# Substitutions in a minibinder against an actinomycete protein

The target was the mycothiol-dependent maleylpyruvate isomerase metal-binding domain-containing protein from Actinomycetes.

Target sequence: MVDTHSRRPVEIWPLVHAERAALATDVMHLTDEQWSTRSLCSDLSVREVLAHLTAGANLNGLRWFAGVVRCRFDFDKQVAMRLAEQLGDAPAETLDRFRRAVASKSKPPLPVIAMLGETIVHGEDIRHPLGIRHDSPIATLTRIAEYYRSTDQVVVAKTRVKGLRLVATDGPFTSGEGPLVSGRTLALIMAMTGRTRFCDELHGDGVPTLRDRSPAHDTSTPK

Starting binder sequence: MRSIAEEDLNLLMDEAEDLFNNGDYKNFFSTILYIFYMVAQEREISPEGDELYEKLIRFVRRLL

Structure prediction before any mutation:
Amino acid sequence: MVDTHSRRPVEIWPLVHAERAALATDVMHLTDEQWSTRSLCSDLSVREVLAHLTAGANLNGLRWFAGVVRCRFDFDKQVAMRLAEQLGDAPAETLDRFRRAVASKSKPPLPVIAMLGETIVHGEDIRHPLGIRHDSPIATLTRIAEYYRSTDQVVVAKTRVKGLRLVATDGPFTSGEGPLVSGRTLALIMAMTGRTRFCDELHGDGVPTLRDRSPAHDTSTPK
Amino acid sequence: MRSIAEEDLNLLMDEAEDLFNNGDYKNFFSTILYIFYMVAQEREISPEGDELYEKLIRFVRRLL
Repeated sequence: MVDTHSRRPVEIWPLVHAERAALATDVMHLTDEQWSTRSLCSDLSVREVLAHLTAGANLNGLRWFAGVVRCRFDFDKQVAMRLAEQLGDAPAETLDRFRRAVASKSKPPLPVIAMLGETIVHGEDIRHPLGIRHDSPIATLTRIAEYYRSTDQVVVAKTRVKGLRLVATDGPFTSGEGPLVSGRTLALIMAMTGRTRFCDELHGDGVPTLRDRSPAHDTSTPK
Repeated sequence: MRSIAEEDLNLLMDEAEDLFNNGDYKNFFSTILYIFYMVAQEREISPEGDELYEKLIRFVRRLL
């Protein structure tokens, strides 16, 4: 029997590539104004978030370590540097660089499931301000929800939801015990990763607690 | 840099073993370096880091 919750790279990479392809399609015809729109990710524009995803897709572990040394262990400086490398001269080139990276299996020294999570979460950081809807498969969303509830490595998600009972209304994801936080799987994921506005879609006595733990300026800066 | 839990270490060790078995030694090496770096940091702040280190050493010995 195949374990549909497996995190093996051979099972996760096709999901990453599918989500990247869907994102590339969704941003294919953006106007210059839309590219300049503020994302849900810190102070980054839609264009800058896409460049950030491209940077992660083109980086390998050795270049990541070289960047750590070059930036004197200032990880935010490396993130900014790698983003700038992928931004290009205009939005059309930013998009072109992302499209060329869609099928890439290069990554920082993070697990492949983290790449899937980054693609979906930052994909929503782009889509939400633009009013673009994307329906990732529930099985895919459940996989990354299971990952985020167990880790603080990429974002402080495990600690953020500690003591709360999370229940998805559109899939099988549940986590923890305590005051209820209930809603769509994607909304739970976005709230877990610090996007406070998604608490507006959630219900239960635990929602105020989760909202208070999700500061407006949570830096969702990946390594 | 955020701390590493045992669950994070297990996931990265599983990926490292997969990379090694598939002949992707470049990504194997960089993943191993990352794991050692994160565990070394955890050893500076928590007794749990020593247990993670012992686990990591056993993993490397078993694989190589």

Every structure and binding effect described here was computed rather than measured.

## Trial 1: Ser30Phe/Tyr37Met

Swapping in Ser30Phe/Tyr37Met was predicted to give a far stronger binder. The starting design had no reliable placement on the target, but this variant settled into one. On the binder's second helix, Phe30 rested against the target's Gly61, Leu62 and Phe65, and Met37 against its Trp64, Phe65 and Phe75.

Nonpolar side chains probably suited this greasy patch better than hydroxyl-bearing ones, though neither substitution was tested alone. The variant became the parent, the design on which the next trial was built.

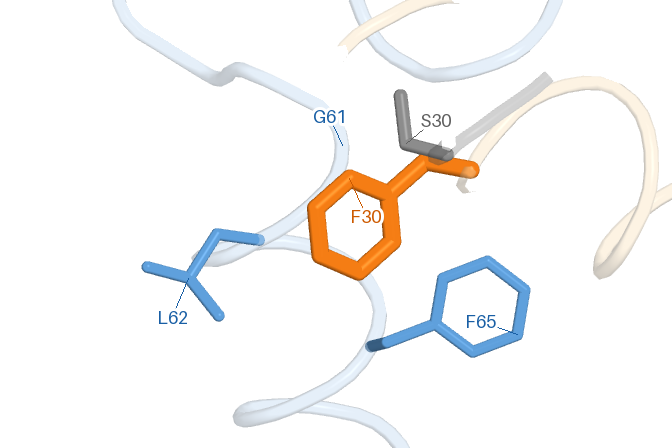
Ser30Phe, with the old side chain in gray, the new one in orange and the target's Gly61, Leu62 and Phe65 in blue. Throughout, dashed lines are the polar contacts of just the one model drawn; only those that persist from model to model count as bonds in the text.

## Trial 2: Asp8His/Leu33Tyr

In the modelled complex, Asp8His/Leu33Tyr reduced affinity and was set aside. Asp8, on the binder's first helix, had hydrogen-bonded to the target's Thr151, whereas His8 bonded to the backbone of target Asp152. Binder Leu33 had touched target Phe65, while the larger Tyr33 met Trp64, Pro108, Pro109 and Leu110 instead. The binder sat differently, apparently in a less favorable arrangement.

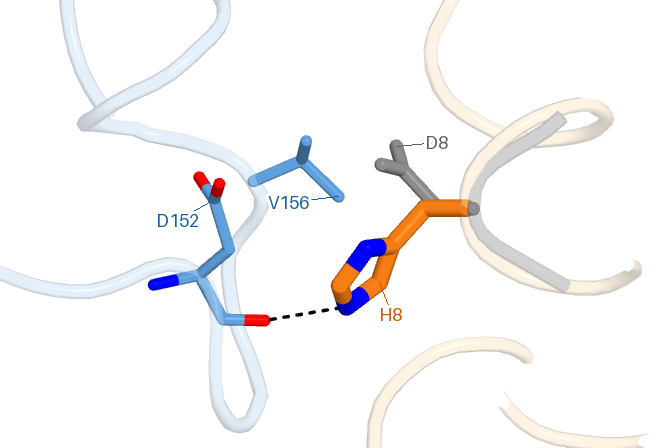
Asp8His near target Asp152 and Val156, with the old binder laid onto the new pose.

## Trial 3: Leu12Ala/Leu33Phe

Leu12Ala/Leu33Phe rendered predicted binding far weaker, leaving no dependable pose. In the parent, first-helix Leu12 lay against the target's Leu110 and Pro111, and Leu33 against its Phe65. Alanine may have been too short to cover the first surface, or phenylalanine too bulky for the second. Both leucines stayed.

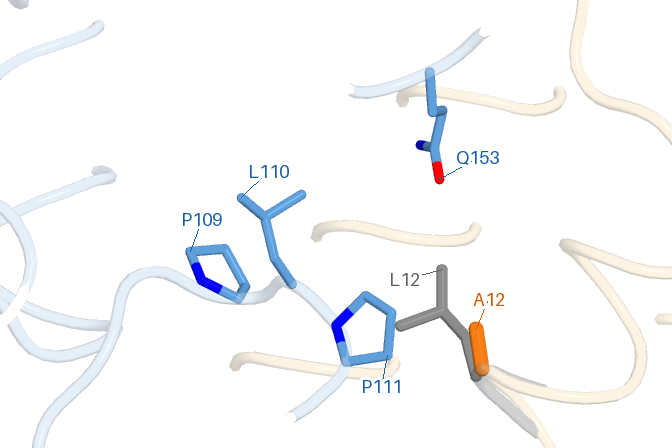
Leu12Ala laid onto the parent's pose, beside target Leu110 and Pro111.

## Trial 4: Glu7Arg/Glu15Val

Introducing Glu7Arg/Glu15Val into the first helix left a much weaker predicted binder that could not be placed reliably. The parent's Glu7 touched target Ser150. Its Glu15 lay against the target's Pro9 and Pro111, formed a salt bridge with Lys107 and hydrogen-bonded to the Val112 backbone. Valine's side chain can make neither polar interaction, a plausible cost, although the charge reversal at position 7 may also have mattered.

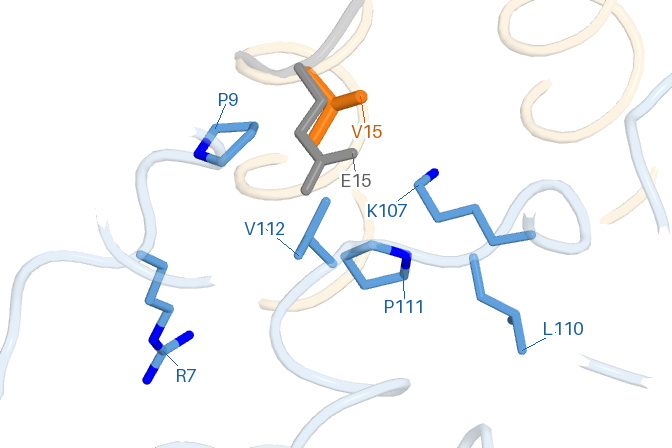
Glu15Val overlaid on the parent's pose, near target Pro9, Lys107, Pro111 and Val112.

## Trial 5: Ala5Ser

For the bound minibinder, Ala5Ser was computed to be an affinity-enhancing change. Ala5, in the binder's opening loop, had only grazed the target's Ser150 and Lys158. Serine added a hydroxyl that hydrogen-bonded to the Ser150 backbone, and the backbone of binder Ser3 gained a bond to target Gln153. This small polar addition seems to have secured the loop, and the variant became the parent.

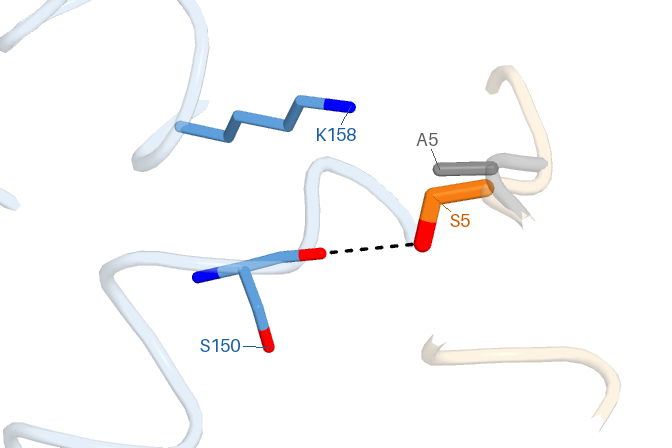
Ala5Ser beside target Ser150 and Lys158.

## Trial 6: Asp8Pro/Leu33Ile

Asp8Pro/Leu33Ile made the binder far less potent in the prediction, with no trustworthy pose. Proline cannot reproduce Asp8's hydrogen bond to target Thr151, and it may have distorted the first helix. Isoleucine, branched close to the backbone, might also have fitted target Phe65 less well than leucine. Neither was kept.

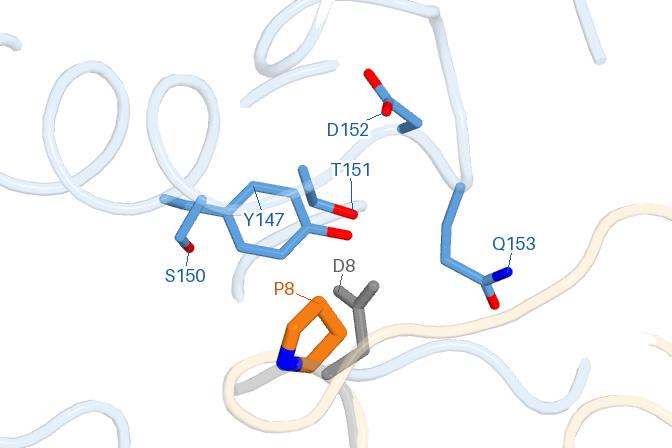
Asp8Pro laid onto the parent's pose, near target Thr151 and Gln153.

## Trial 7: Gln41Arg

Swapping in Gln41Arg was expected to leave the binder about as good as the parent. Neither side chain made a lasting target contact from this second-helix position, which probably explains the tolerance. Backbone hydrogen bonds from binder Arg2 and Ser3 to target Gln153 disappeared without evident cost. The parent kept Gln41.

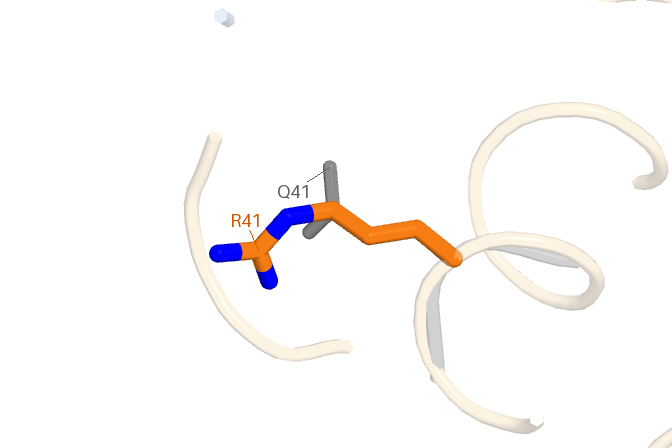
Gln41Arg, with no target residue close enough to draw.

## Trial 8: Phe30Asp/Tyr34Phe

Phe30Asp/Tyr34Phe was a sharply affinity-reducing change in the computed complex, and the binder's placement became uncertain. Aspartate put a charge where Phe30 had covered the target's nonpolar Gly61, Leu62 and Phe65, and burying an unpaired charge is generally costly. Phenylalanine preserved the ring of binder Tyr34 but lacked the hydroxyl for bonding to target Gln153. Either substitution could have been responsible.

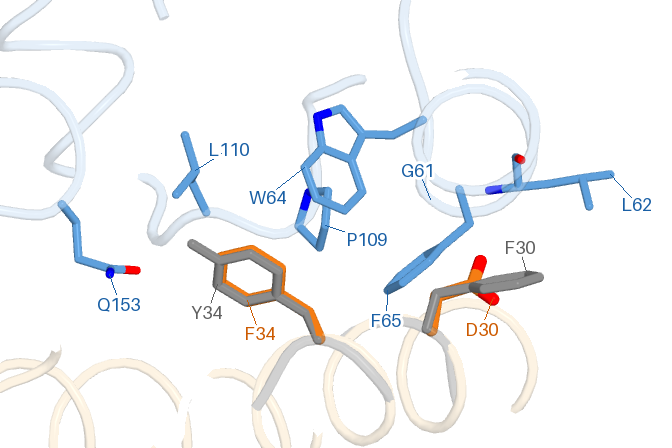
Phe30Asp/Tyr34Phe overlaid on the parent's pose, with target Leu62, Trp64, Phe65 and Gln153.

## Trial 9: Ile4Thr/Leu33Gly

Ile4Thr/Leu33Gly rendered modelled binding far weaker, with no convincing pose. Ile4, in the binder's opening loop, had only brushed target Gln153, so position 33 is the likelier cause. Glycine removed the side chain that met target Phe65 and may have loosened the second helix, though the pairing leaves that unproven.

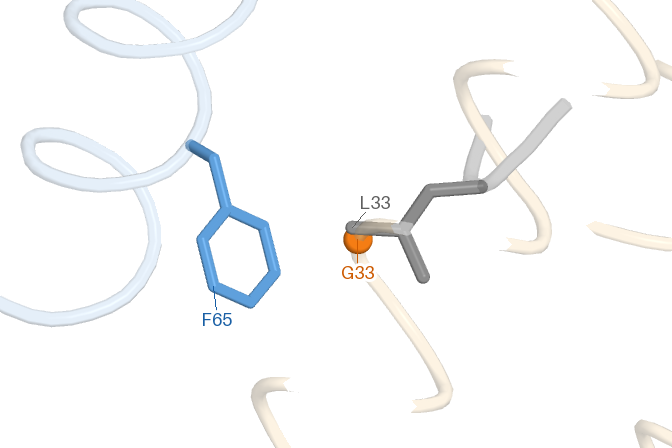
Leu33Gly beside target Phe65.

## Trial 10: Glu7Arg/Met38Phe

With Glu7Arg/Met38Phe swapped in, the binder was predicted to be much weaker and lacked a settled position. The parent's contacts here were modest: Glu7 lay against target Ser150, and second-helix Met38 scarcely reached target Gln153. They do not explain so large a loss. Both variants carrying Arg7 fared badly, hinting at an unwelcome positive charge, but neither isolated it.

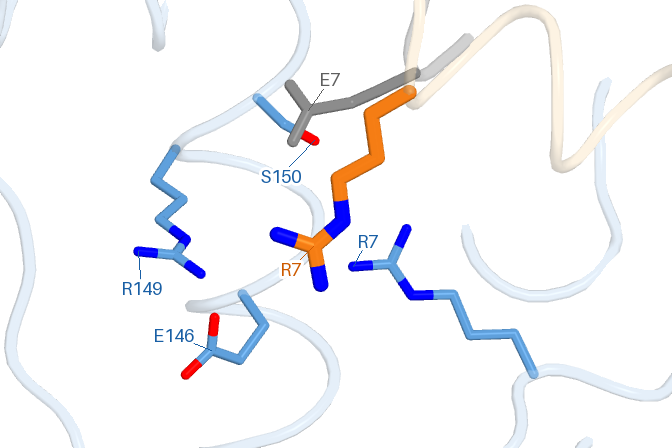
Glu7Arg laid onto the parent's pose, near the target's Arg7, Glu146, Arg149 and Ser150.

## Trial 11: Arg2Val/Glu15Asp

In complex with the target, Arg2Val/Glu15Asp lowered predicted affinity. In the binder's loop, Val2 still touched target Asp152 and Gln153 but lost Arg2's hydrogen bonds to Gln153 and Val154. Binder Asp15 kept the salt bridge to target Lys107 but, probably being too short, missed Pro9, Pro111 and the Val112 backbone.

Elsewhere, binder Asp18 and Asn27 gained contacts while Asp8 and Tyr34 lost some packing. The parent stayed unchanged.

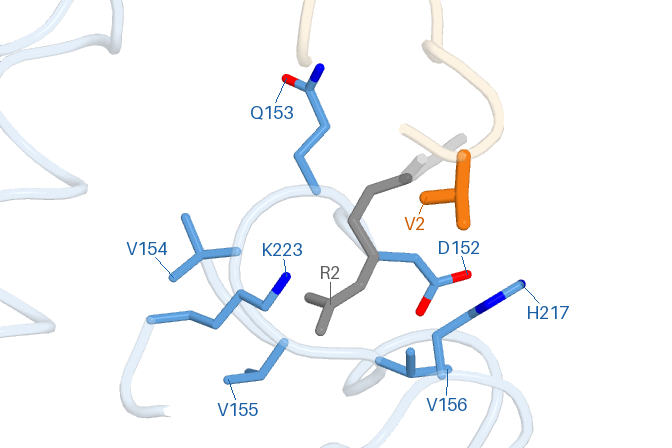
Arg2Val near target Asp152, Gln153 and Val154.

## Trial 12: Ser3Asp/Asp8Glu

Ser3Asp/Asp8Glu was predicted to render the binder far less potent. Binder Asp3 lost Ser3's backbone hydrogen bond to target Gln153, and neighboring Arg2 lost its bond to target Val154. Yet Glu8 kept Asp8's partners and added a bond to the target's Asp152 backbone, while binder Met1 reached target Trp64. The loop may have been disturbed, but these mixed changes do not fully explain the drop.

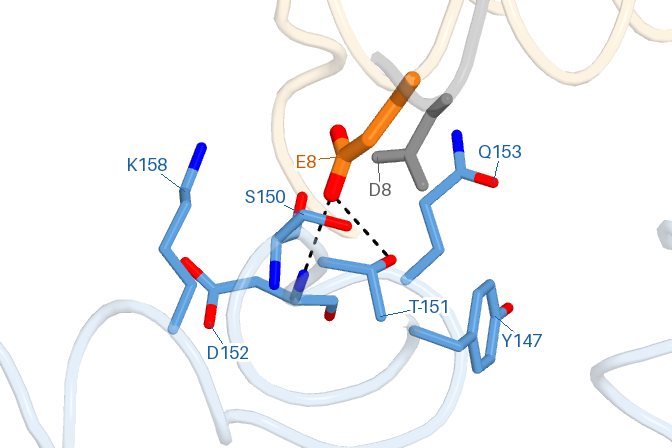
Asp8Glu with target Thr151, Asp152 and Gln153.

## Trial 13: Asp8Glu

Swapping in Asp8Glu alone also left a far weaker predicted binder. Glu8 still hydrogen-bonded to the target's Thr151 and gained a bond to its Tyr147, but no longer nestled against Thr151. With the charge unchanged, the extra methylene presumably spoiled a close fit, which could also account for the previous result. Asp8 stayed.

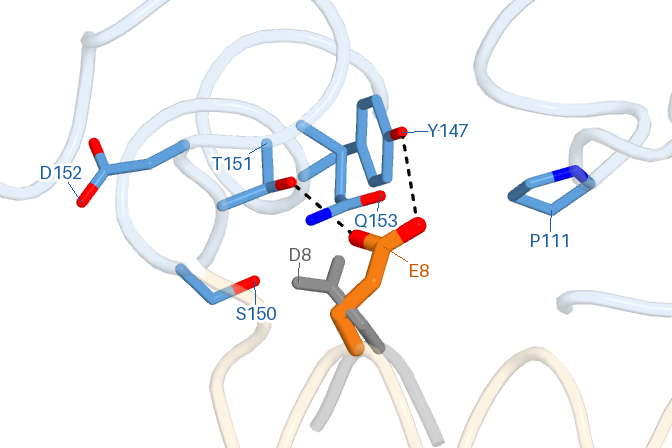
Asp8Glu beside target Tyr147, Thr151 and Gln153.

## Trial 14: Leu11Ser/Tyr34Arg

The Leu11Ser/Tyr34Arg variant greatly reduced computed affinity and had no reliable pose. On the binder's first helix, Leu11 had fitted against the target's Arg7, Pro111 and Tyr147. On the second, Tyr34 had spanned the target's Trp64, Phe65, Pro109 and Leu110. A small polar serine and a charged arginine were probably poor replacements against these largely hydrophobic surfaces.

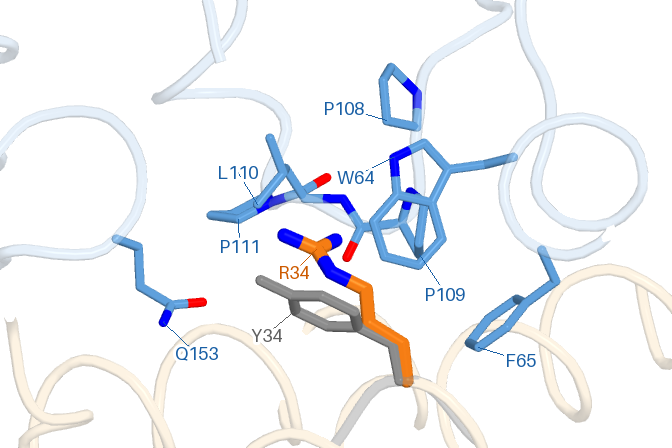
Tyr34Arg overlaid on the parent's pose, among target Trp64, Phe65, Pro109 and Leu110.

## Trial 15: Arg2Gly/Leu19Tyr

Arg2Gly/Leu19Tyr rendered the binder more potent in the prediction and became the parent. First-helix Leu19 had made no consistent contact, whereas Tyr19 lay against target Pro9 and hydrogen-bonded to Lys107. Gly2 gave up arginine's side-chain contacts, but it removed a positive charge near target Lys223 and formed a backbone-to-backbone hydrogen bond with Gln153.

Binder Met1 and Met37 picked up target Leu110 and Phe73, respectively, while binder Ser3 lost its bond to Gln153 and Leu12 left Leu110. Tyrosine's reach and glycine's flexibility may both have helped, but their effects were not separated.

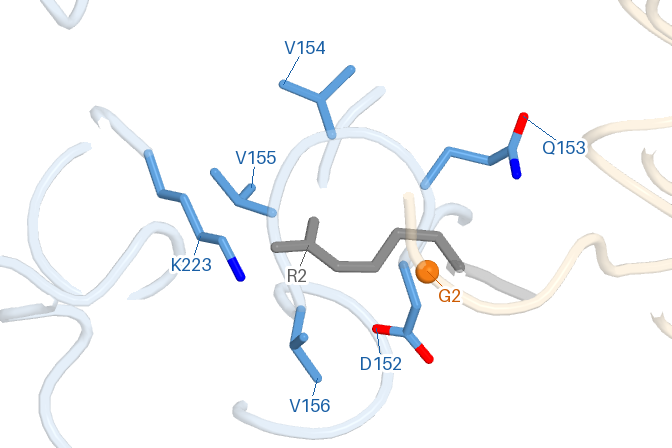
Arg2Gly near target Asp152, Gln153, Val154 and Lys223.

## Trial 16: Tyr34Ile

Introducing Tyr34Ile was predicted to leave a far weaker binder, with no dependable placement. This single substitution showed that the tyrosine mattered in its own right. Isoleucine is hydrophobic, but it offers neither a broad ring for the target's Trp64, Phe65, Pro109 and Leu110 nor a hydroxyl for its Gln153. A need for both features would also fit the variants carrying phenylalanine and arginine here.

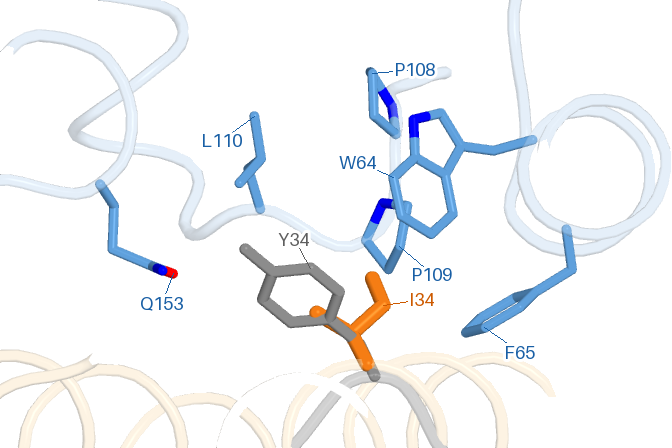
Tyr34Ile laid onto the parent's pose, with target Trp64, Phe65, Leu110 and Gln153.

## Trial 17: Ser3Met/Tyr19Trp

For the modelled complex, Ser3Met/Tyr19Trp was a strongly affinity-reducing change. Binder position 3 only skimmed the target before and after. Trp19, however, lost tyrosine's contact with target Pro9 and its hydrogen bond to Lys107. The pose shifted, binder Met1 left target Phe75 and Leu110, and Gly2 lost its backbone pairing with target Gln153. The bulkier ring, lacking a hydroxyl, may have fitted poorly, or Met3 may have unsettled the loop.

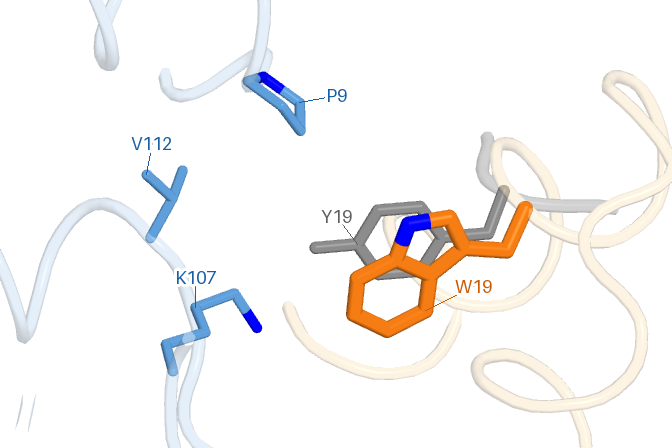
Tyr19Trp beside target Pro9, Lys107 and Val112.

## The best design and what the predictions favor

The best design came from trial 15 and carried Arg2Gly/Ala5Ser/Leu19Tyr/Ser30Phe/Tyr37Met. It had a confidently modelled interface and was predicted to bind far better than the starting design.

Final sequence: MGSISEEDLNLLMDEAEDYFNNGDYKNFFFTILYIFMMVAQEREISPEGDELYEKLIRFVRRLL

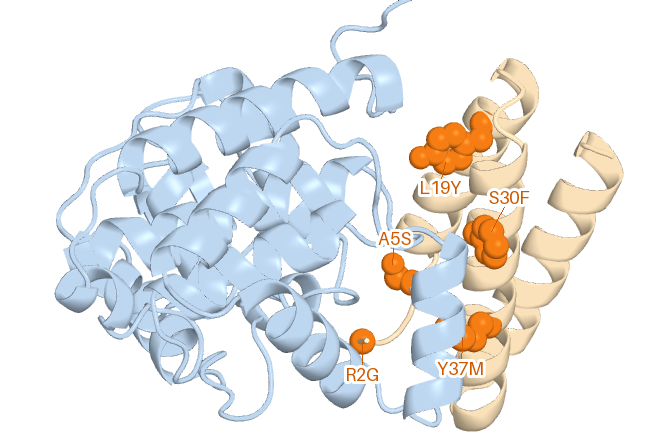
The final complex, with the target in pale blue, the binder in pale orange and side chains that differ from the start as orange spheres.

On the binder's second helix, the predictions favor a hydrophobic face of Phe30, Leu33, Tyr34 and Met37 gathered around the target's Phe65. Tyr34 has the most direct support, and it combines aromatic packing with a hydrogen bond to target Gln153.

On the first helix, they favor leucines at 11 and 12 against target Pro111, flanked by polar groups of suitable length: a short Asp8 for target Thr151, and the longer Glu15 and Tyr19 for target Lys107 and Pro9. In the final model, binder Glu7 and Asp18 also formed salt bridges with target Lys158 and Arg8, respectively. In the opening loop, the preference is for small residues that hydrogen-bond to the target's backbone, namely Ser5 and, less certainly, Gly2.

The predictions argue most clearly against lengthening Asp8 or trading Tyr34 for isoleucine. The paired substitutions further suggest avoiding charge on the hydrophobic face, smaller side chains at 11, 12 or 15, arginine at 7, tryptophan at 19 and replacement of Leu33.